A tryptophan juts from a loop of the target, an MmcQ/YjbR family DNA-binding protein from Bacillota, amid other aromatic rings and charged side chains. The binder is a nanobody, and both chains are numbered sequentially. All structures and outcomes here are computed, and none is measured.

Target: MNRNNFINYLQQEYICDVDYPWEKYPDYVVIRRRDNQKWFAGIFAIKGYQLGQDTNEPMDVVNLKCEPDLIPNLIRESGIYPAYHMNKQHWISMDIERYEDIEKLKMLVDMSYRLVGKK

Starting binder: QVQLQESGGGLVQAGGSLRLSCTYSGQIDDTYRFGWFRQAPGKERETVATIDLMFGETQYADAVKGRFTISRDNAKDTVYLEMNSLKPEDTAVYYCASNDEQERPDRWDNWGQGTQVTVSS

Backbone model:
């Protein structure tokens, strides 16, 4: 899914706010639940080596909160990685443009949205 | 729970320098940011400088730009405020604070007890 189309999808499907918290990184965006301002998606323009890949190829990734028990199997899939910067026990990174199972991407977004809304 | 302890305050002549330290303990990740705040007698507490842990991006109050530097040493779990060219107007109690940016962008949840900085003319 194209990065801009993915952001548009999130704004259409969720009651959320788009925030750009890093002035020097204008392409780095967080998508917050409007009701509690917790972000459920962090979207970053990075290079493959920043996720431990042997490449300088550009990647658009989304960081999503995930049930910890699911993460070991998820990160075995192509296009799903241990989280960029965030707690790898609770977050994953997904390649937005190259991940082919769009319905699974949407399901994982929905999981992140629900998890950040719970206490 | 994140716990914060400031140190390095004291009395210094105008034009002098001090380095404040904020040592933190507890579980944090790169969604956290740290800030230095100050409060002079009879005035409202104000933001001095902030740093985020994810990308190291810093912000400074206009009054301290070019004179103060915020930094982090990951190996020591410490955030610093390097204060140069100090002025009597910088006299205040300085507080360290932290915030989990993933939780709330402008809510500072954890505060140290403060350290006094006094700049004599």
């Amino acid at each position: 899914m194209n990065r801009n189309n993915f952001i548009n999808y999130l704004q259409q499907e969720y009651i959320c706010d788009v925030d750009y918290p890093w002035e020097k990184y204008p392409d780095y965006v967080v998508i917050r639940r409007r009701d509690n301002q917790k972000w459920f998606a962090g979207i970053f323009a990075i290079k493959g080596y920043q996720l431990g890949q042997d490449t300088n190829e550009p990647m658009d990734v989304v960081n999503l909160k995930c049930e910890p028990d699911l993460i070991p199997n998820l990160i075995r899939e192509s296009g799903i990685y241990p989280a960029y910067h965030m707690n790898k026990q609770h977050w994953i990174s997904m390649d937005i443009e190259r991940y082919e199972d769009i319905e699974k991407l949407k399901m994982l977004v929905d999981m992140s949205y629900r998890l950040v809304g719970k206490k | 729970q994140v716990q914060l302890q400031e140190s390095g305050g004291g009395l210094v002549q105008a034009g002098g320098s001090l380095r404040l330290s904020c040592t933190y303990s507890g579980q944090i990740d790169d969604t956290y940011r740290f800030g230095w705040f100050r409060q002079a007698p009879g005035k409202e507490r104000e933001t001095v400088a902030t740093i985020d842990l994810m990308f190291g991006e810093t912000q400074y109050a206009d009054a301290v730009k070019g004179r103060f530097t915020i930094s982090r040493d990951n190996a020591k779990d410490t955030v610093y405020l390097e204060m140069n060219s100090l002025k009597p107007e910088d006299t205040a109690v300085y507080y360290c604070a932290s915030n989990d940016e993933q939780e709330r962008p402008d809510r500072w949840d954890n505060w140290g007890q403060g350290t006094q900085v006094t700049v004599s003319s």

The tryptophan is the target's W22, and the binder approaches the site with all three CDR loops. Each variant is made from the baseline, the best design so far, and compared with it.

## Variant 1: D30N

Q: What happens when D30N removes a charge from CDR1?

A: The predicted loss is large. The binder's D30 hydrogen-bonds to and packs against the target's H85, but with asparagine no reliable complex emerges. The two side chains are similar in shape, so the histidine probably favors the carboxylate.

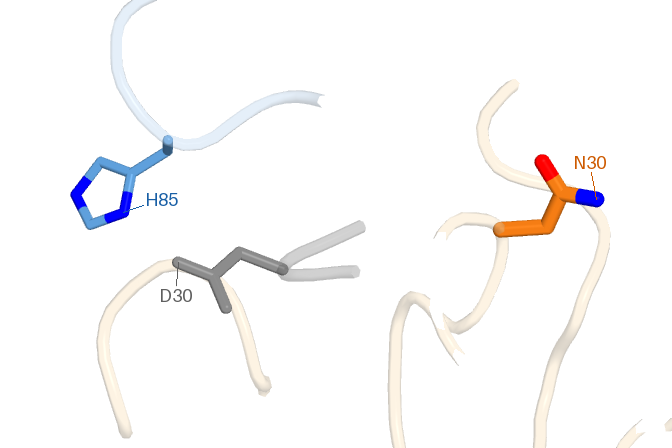
D30N is laid onto the earlier pose beside H85, with the old side chain gray, the new one orange and the target blue. Each close-up shows one of several predicted models, with close polar atoms joined by dashes; some don't hold up in repeat predictions, and the text doesn't count them.

## Variant 2: D52S+Q102F

Q: How does D52S+Q102F, spanning CDR2 and CDR3, fare?

A: It is predicted to bind far worse, with no dependable placement. The binder's D52 hydrogen-bonds to the target's W22, while Q102 bonds to the backbone of the target's W39 and packs on W39 and W91. Serine may be too short, or phenylalanine may suffer from having no polar tip.

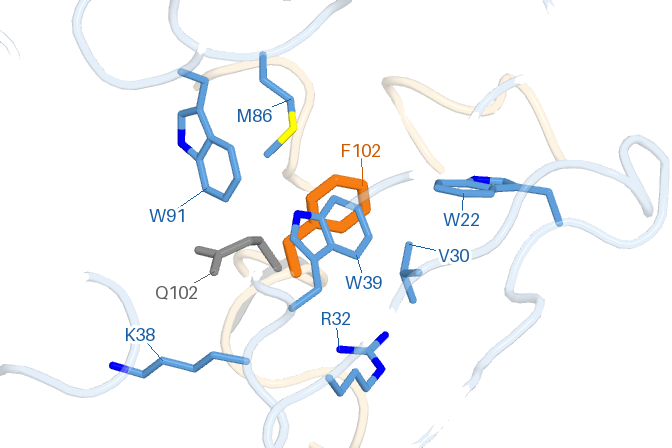
Q102F is laid onto the earlier pose near target K38, W39, M86 and W91.

## Variant 3: T31L+Q102Y

Q: What does T31L+Q102Y do around the target's W39?

A: The predicted effect is strongly negative, and the binder's position becomes uncertain. Its T31 originally rests on the target's W39 and M86, and Q102 also meets W39. Both replacements are larger, so crowding is plausible, though either could be responsible.

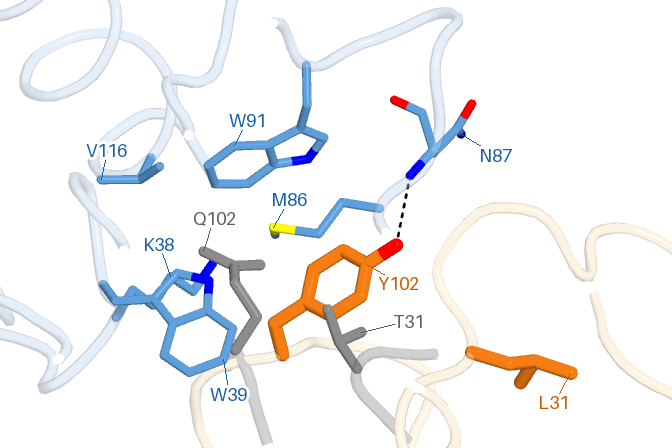
T31L+Q102Y is shown near target W39, M86 and W91.

## Variant 4: M54Y

Q: How does a ring in CDR2, from M54Y, compare?

A: It is expected to reduce affinity. Tyrosine keeps methionine's packing on the target's W22, W39 and H85, trades F44 for M86, and bonds to H85 through its backbone. New contacts form elsewhere, but the binder's D30 loses H85 and its T31 loses W39. The rigid ring seems to displace CDR1.

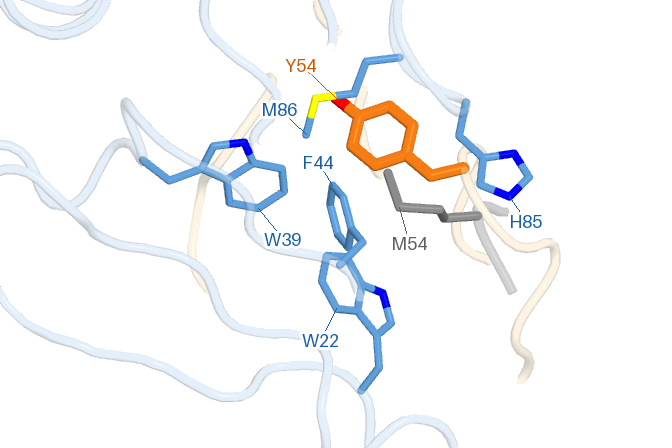
M54Y is shown among target W22, W39, F44, H85 and M86.

## Variant 5: D30N+Q102A

Q: What follows from D30N+Q102A?

A: A large predicted loss follows, without a trustworthy pose. Alanine removes the binder side chain that reached the target's W39 and W91. However, D30N alone already has this effect, so we learn little about alanine.

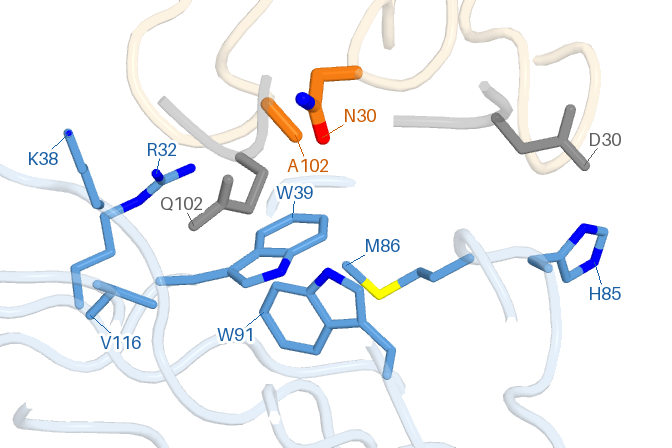
D30N+Q102A is laid onto the earlier pose near target W39, H85 and W91.

## Variant 6: D106G

Q: Does D106G, in CDR3, make a difference?

A: The predicted effect is positive, and this variant becomes the baseline. Neither residue touches the target steadily. The binder's E103 gains a salt bridge to the target's K65, but backbone bonds to the target's R32 and W39 disappear. The contacts do not readily explain the gain, though glycine may let the loop settle differently.

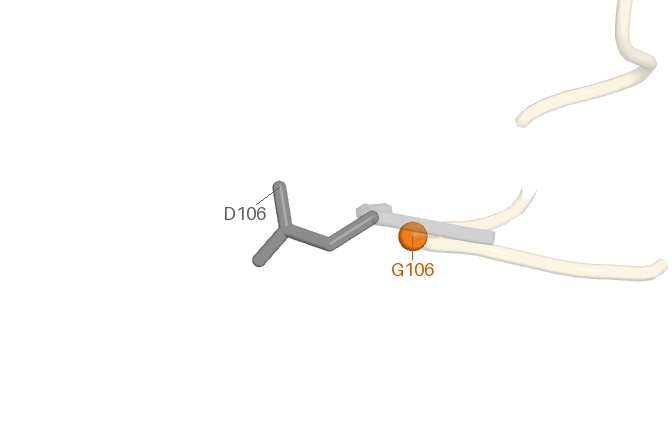
D106G is shown with no target residue near enough to draw.

## Variant 7: D52N+E57D

Q: What comes of D52N+E57D in CDR2?

A: The pair is computed to be unfavorable. The binder's N52 packs on the target's W22 but lacks aspartate's hydrogen bond. The shorter D57 still bonds to the backbone of the target's E23 and K24, yet no longer packs on E23. Easing the charge clash with E23 apparently does not offset these losses.

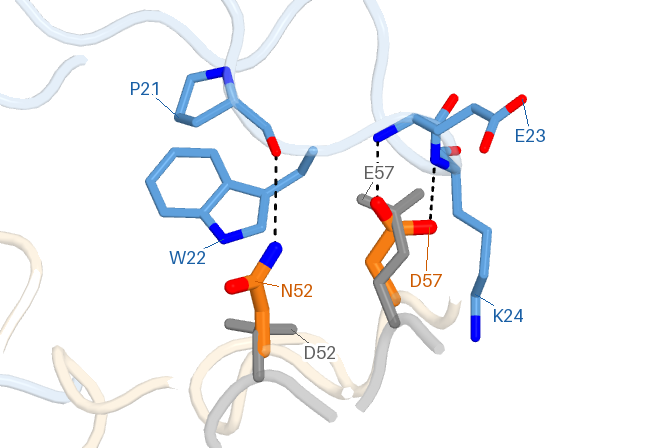
D52N+E57D is shown beside target P21, W22, E23 and K24.

## Variant 8: D29F+F55V

Q: How does D29F+F55V, adding one ring and removing another, perform?

A: It is expected to reduce affinity sharply, and no convincing complex forms. The binder's D29 only grazes the target's N87, whereas F55 nestles among the target's W22, Y25, Y28, F44, Y84 and H85. Valine may be too short for this aromatic pocket, although D29F could contribute.

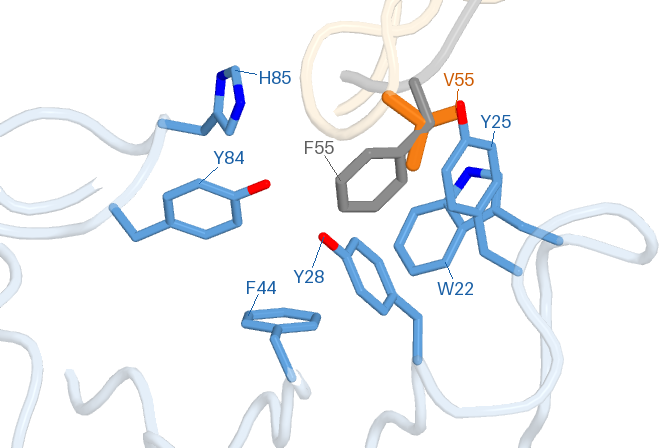
F55V is shown among target W22, Y25, Y28, F44, Y84 and H85.

## Variant 9: G56P+P105S

Q: What if G56P+P105S adds a proline to CDR2 and takes one from CDR3?

A: The predicted effect is heavily negative, leaving the pose unresolved. The binder's G56 brushes the target's K24, and P105 lies against the target's Q37. Proline restricts the backbone, so either substitution could reshape its loop.

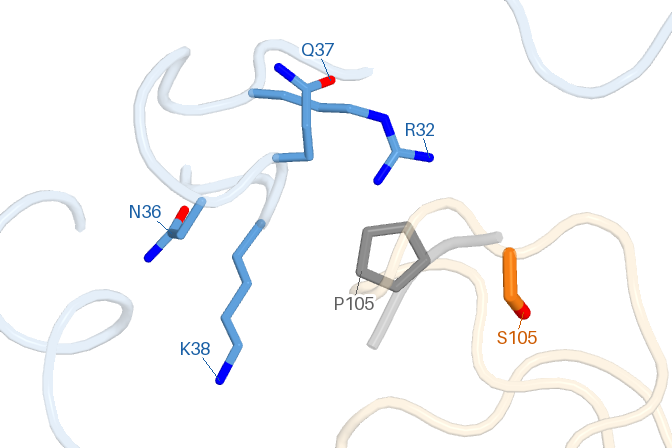
P105S is shown near target R32, N36, Q37 and K38.

## Variant 10: G56D

Q: What does G56D do near the target's K24?

A: The predicted effect is neutral, and the baseline stands. Glycine's faint contact with K24 goes, and aspartate finds no steady partner. A nearby opposite charge evidently does not guarantee a salt bridge.

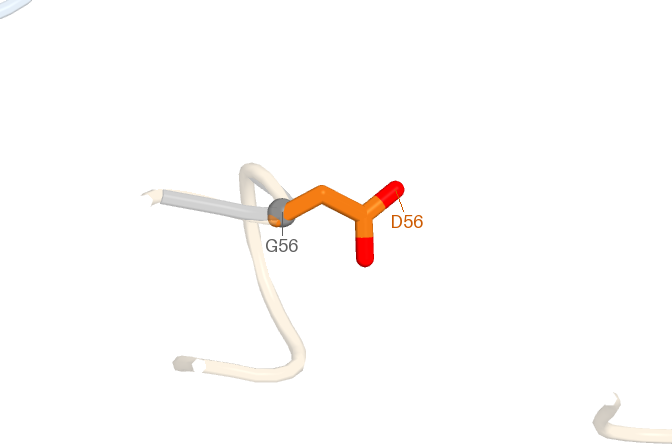
G56D is shown with no target residue within drawing range.

## Variant 11: E103Q+W108Y

Q: How does E103Q+W108Y in CDR3 turn out?

A: It brings a predicted gain and is carried forward. The binder's Q103 exchanges salt bridges with the target's K38 and K65 for a hydrogen bond and packing on K38. Position 108 has no lasting target contact either way. Elsewhere, the binder's R33 bonds to the backbone of the target's P21, and its E101 regains a backbone bond to the target's R32. Exposed salt bridges may be worth little here, but the credit cannot be divided.

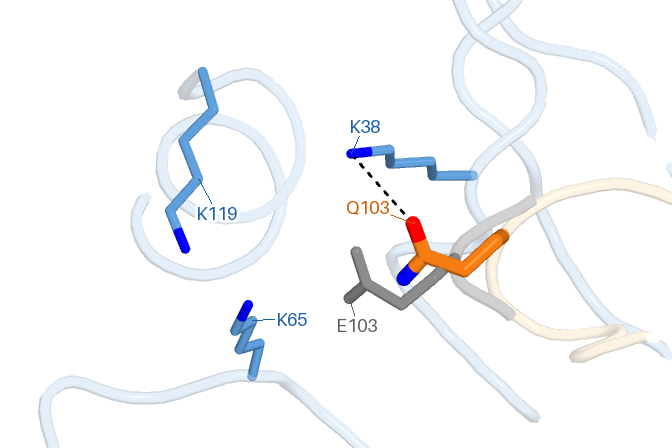
E103Q is shown near target K38, K65 and K119.

## Variant 12: D52L+E101G

Q: What happens when D52L+E101G replaces two acidic side chains?

A: The result is computed to be highly unfavorable. The binder's L52 packs on the target's W22 but cannot hydrogen-bond through its side chain. G101 gives up the salt bridge and backbone bond to the target's R32, bonding to the target's W39 instead, and CDR1 contacts shift. The missing W22 bond and the space left by glycine are both possible causes.

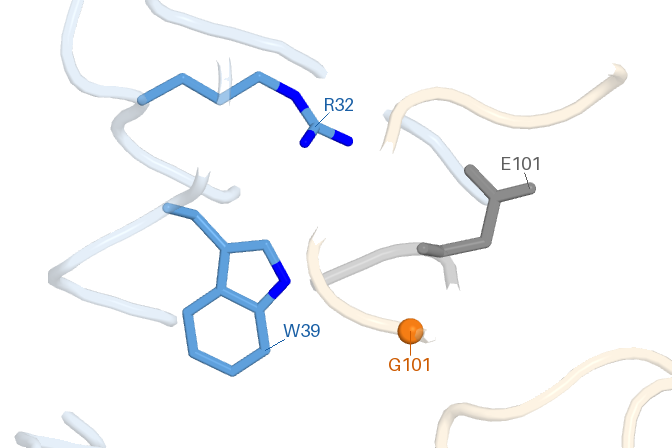
E101G is shown beside target R32 and W39.

## Variant 13: T31L+M54L

Q: How do the leucines of T31L+M54L fit?

A: This variant is predicted to bind much worse. The binder's L31 loses threonine's packing on the target's W39 and M86. L54 picks up those residues and keeps W22, but stops packing on the target's F44 and H85. As with M54Y, the binder's D30 lets go of H85, suggesting that this corner is sensitive to side-chain shape.

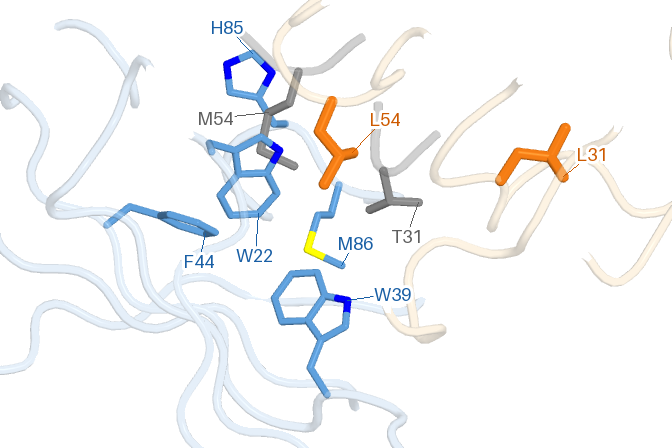
T31L+M54L is shown among target W22, W39, F44, H85 and M86.

## Variant 14: R104L+P105Y

Q: What is the effect of R104L+P105Y in CDR3?

A: There is a steep predicted loss. The binder's L104 packs on the target's D19, R32 and Q37, where arginine made at most glancing contact, but Y105 abandons proline's seat on R32 and Q37. The binder's Q102 also loses a backbone bond to the target's W39 and its packing on W91. Proline may be holding the loop in register.

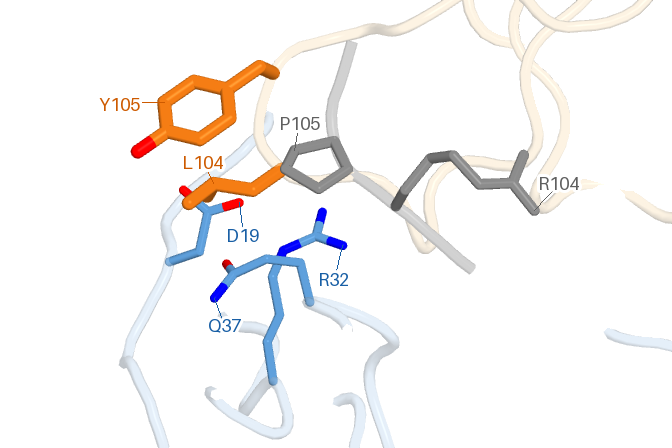
R104L+P105Y is shown near target D19, R32 and Q37, with the old binder laid onto the new pose.

## Variant 15: F55P

Q: What does F55P do on its own?

A: It is expected to reduce affinity greatly, and the binder cannot be placed with confidence. Proline probably falls short of the aromatic pocket around the target's Y25 and Y28 that phenylalanine fills, and it may also distort CDR2.

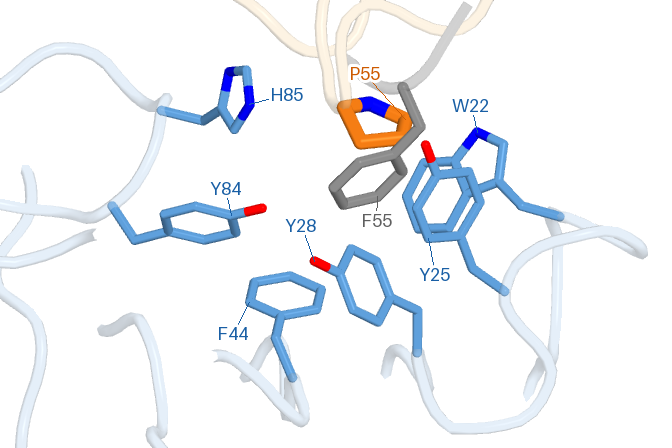
F55P is shown among target W22, Y25, Y28, F44, Y84 and H85.

## Variant 16: F55L+E101M

Q: And what about F55L+E101M?

A: The pair is expected to enhance affinity and becomes the baseline. The binder's L55 keeps the target's W22, Y25 and Y28 while releasing F44, Y84 and H85. M101 loses the salt bridge to the target's R32, retains the backbone bond, and now packs on the target's W22 and W39. Covering these tryptophans plausibly outweighs the charge pair, though neither substitution is tested alone.

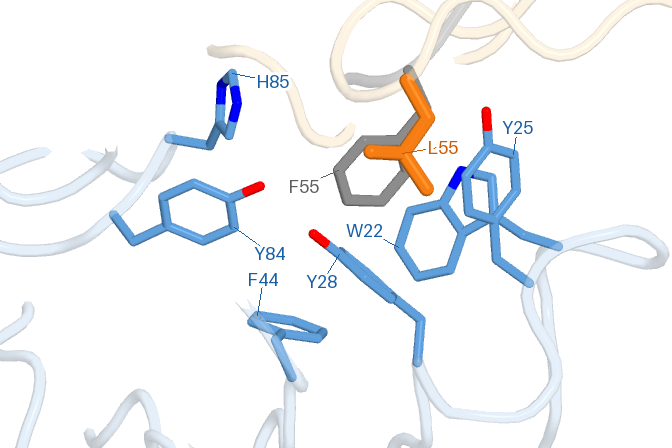
F55L is shown among target W22, Y25, Y28, F44, Y84 and H85.

## Variant 17: M101L+R104N

Q: How does M101L+R104N compare?

A: It is predicted to bind about equally well, so the baseline stays. The binder's L101 preserves methionine's contacts and adds the target's P21. N104, like arginine, merely skims the target's R32 and Q37. Either hydrophobic side chain appears to suit position 101.

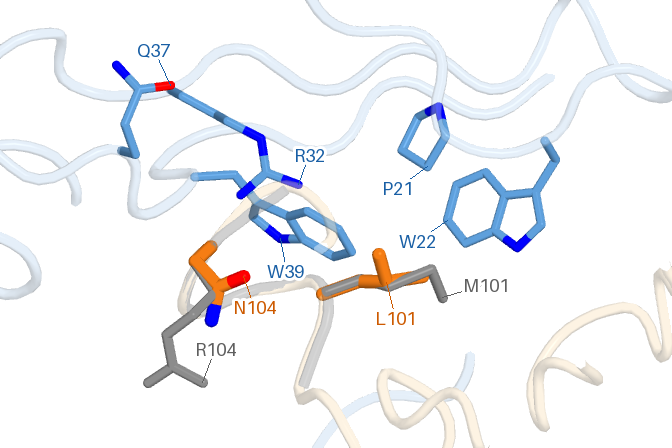
M101L+R104N is shown near target P21, W22, R32, Q37 and W39.

## What this target wants

The best design is variant 16, carrying F55L+E101M+E103Q+D106G+W108Y. It is predicted to bind far better than the starting binder, with a confidently modelled interface.

Final binder: QVQLQESGGGLVQAGGSLRLSCTYSGQIDDTYRFGWFRQAPGKERETVATIDLMLGETQYADAVKGRFTISRDNAKDTVYLEMNSLKPEDTAVYYCASNDMQQRPGRYDNWGQGTQVTVSS

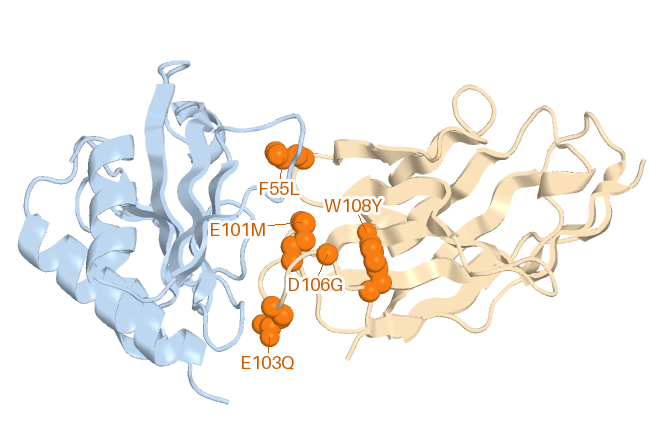
The final complex shows the target in pale blue and the binder in pale orange, with the changed side chains as orange spheres.

The predictions favor hydrophobic cover for the target's aromatic residues. On the binder, that means flexible methionine at 54, leucine or phenylalanine at 55 against W22, Y25 and Y28, and methionine or leucine at 101 against W22 and W39.

Around this core they favor precise polar contacts, above all the binder's D30 with the target's H85. Evidence from paired substitutions also supports keeping the binder's D52 for W22, E57 for the E23 and K24 backbone, and Q102 for the W39 backbone. The binder's small T31, along with P105 and G106 in CDR3, completes the preferred pattern, and neutral Q103 appears sufficient for the target's K38.

The predictions argue against neutralizing binder position 30, placing tyrosine at 54 or proline at 55, and, less certainly, enlarging 31 or 102. They also discourage trading the bonds to the target's H85 and W39 for extra packing elsewhere.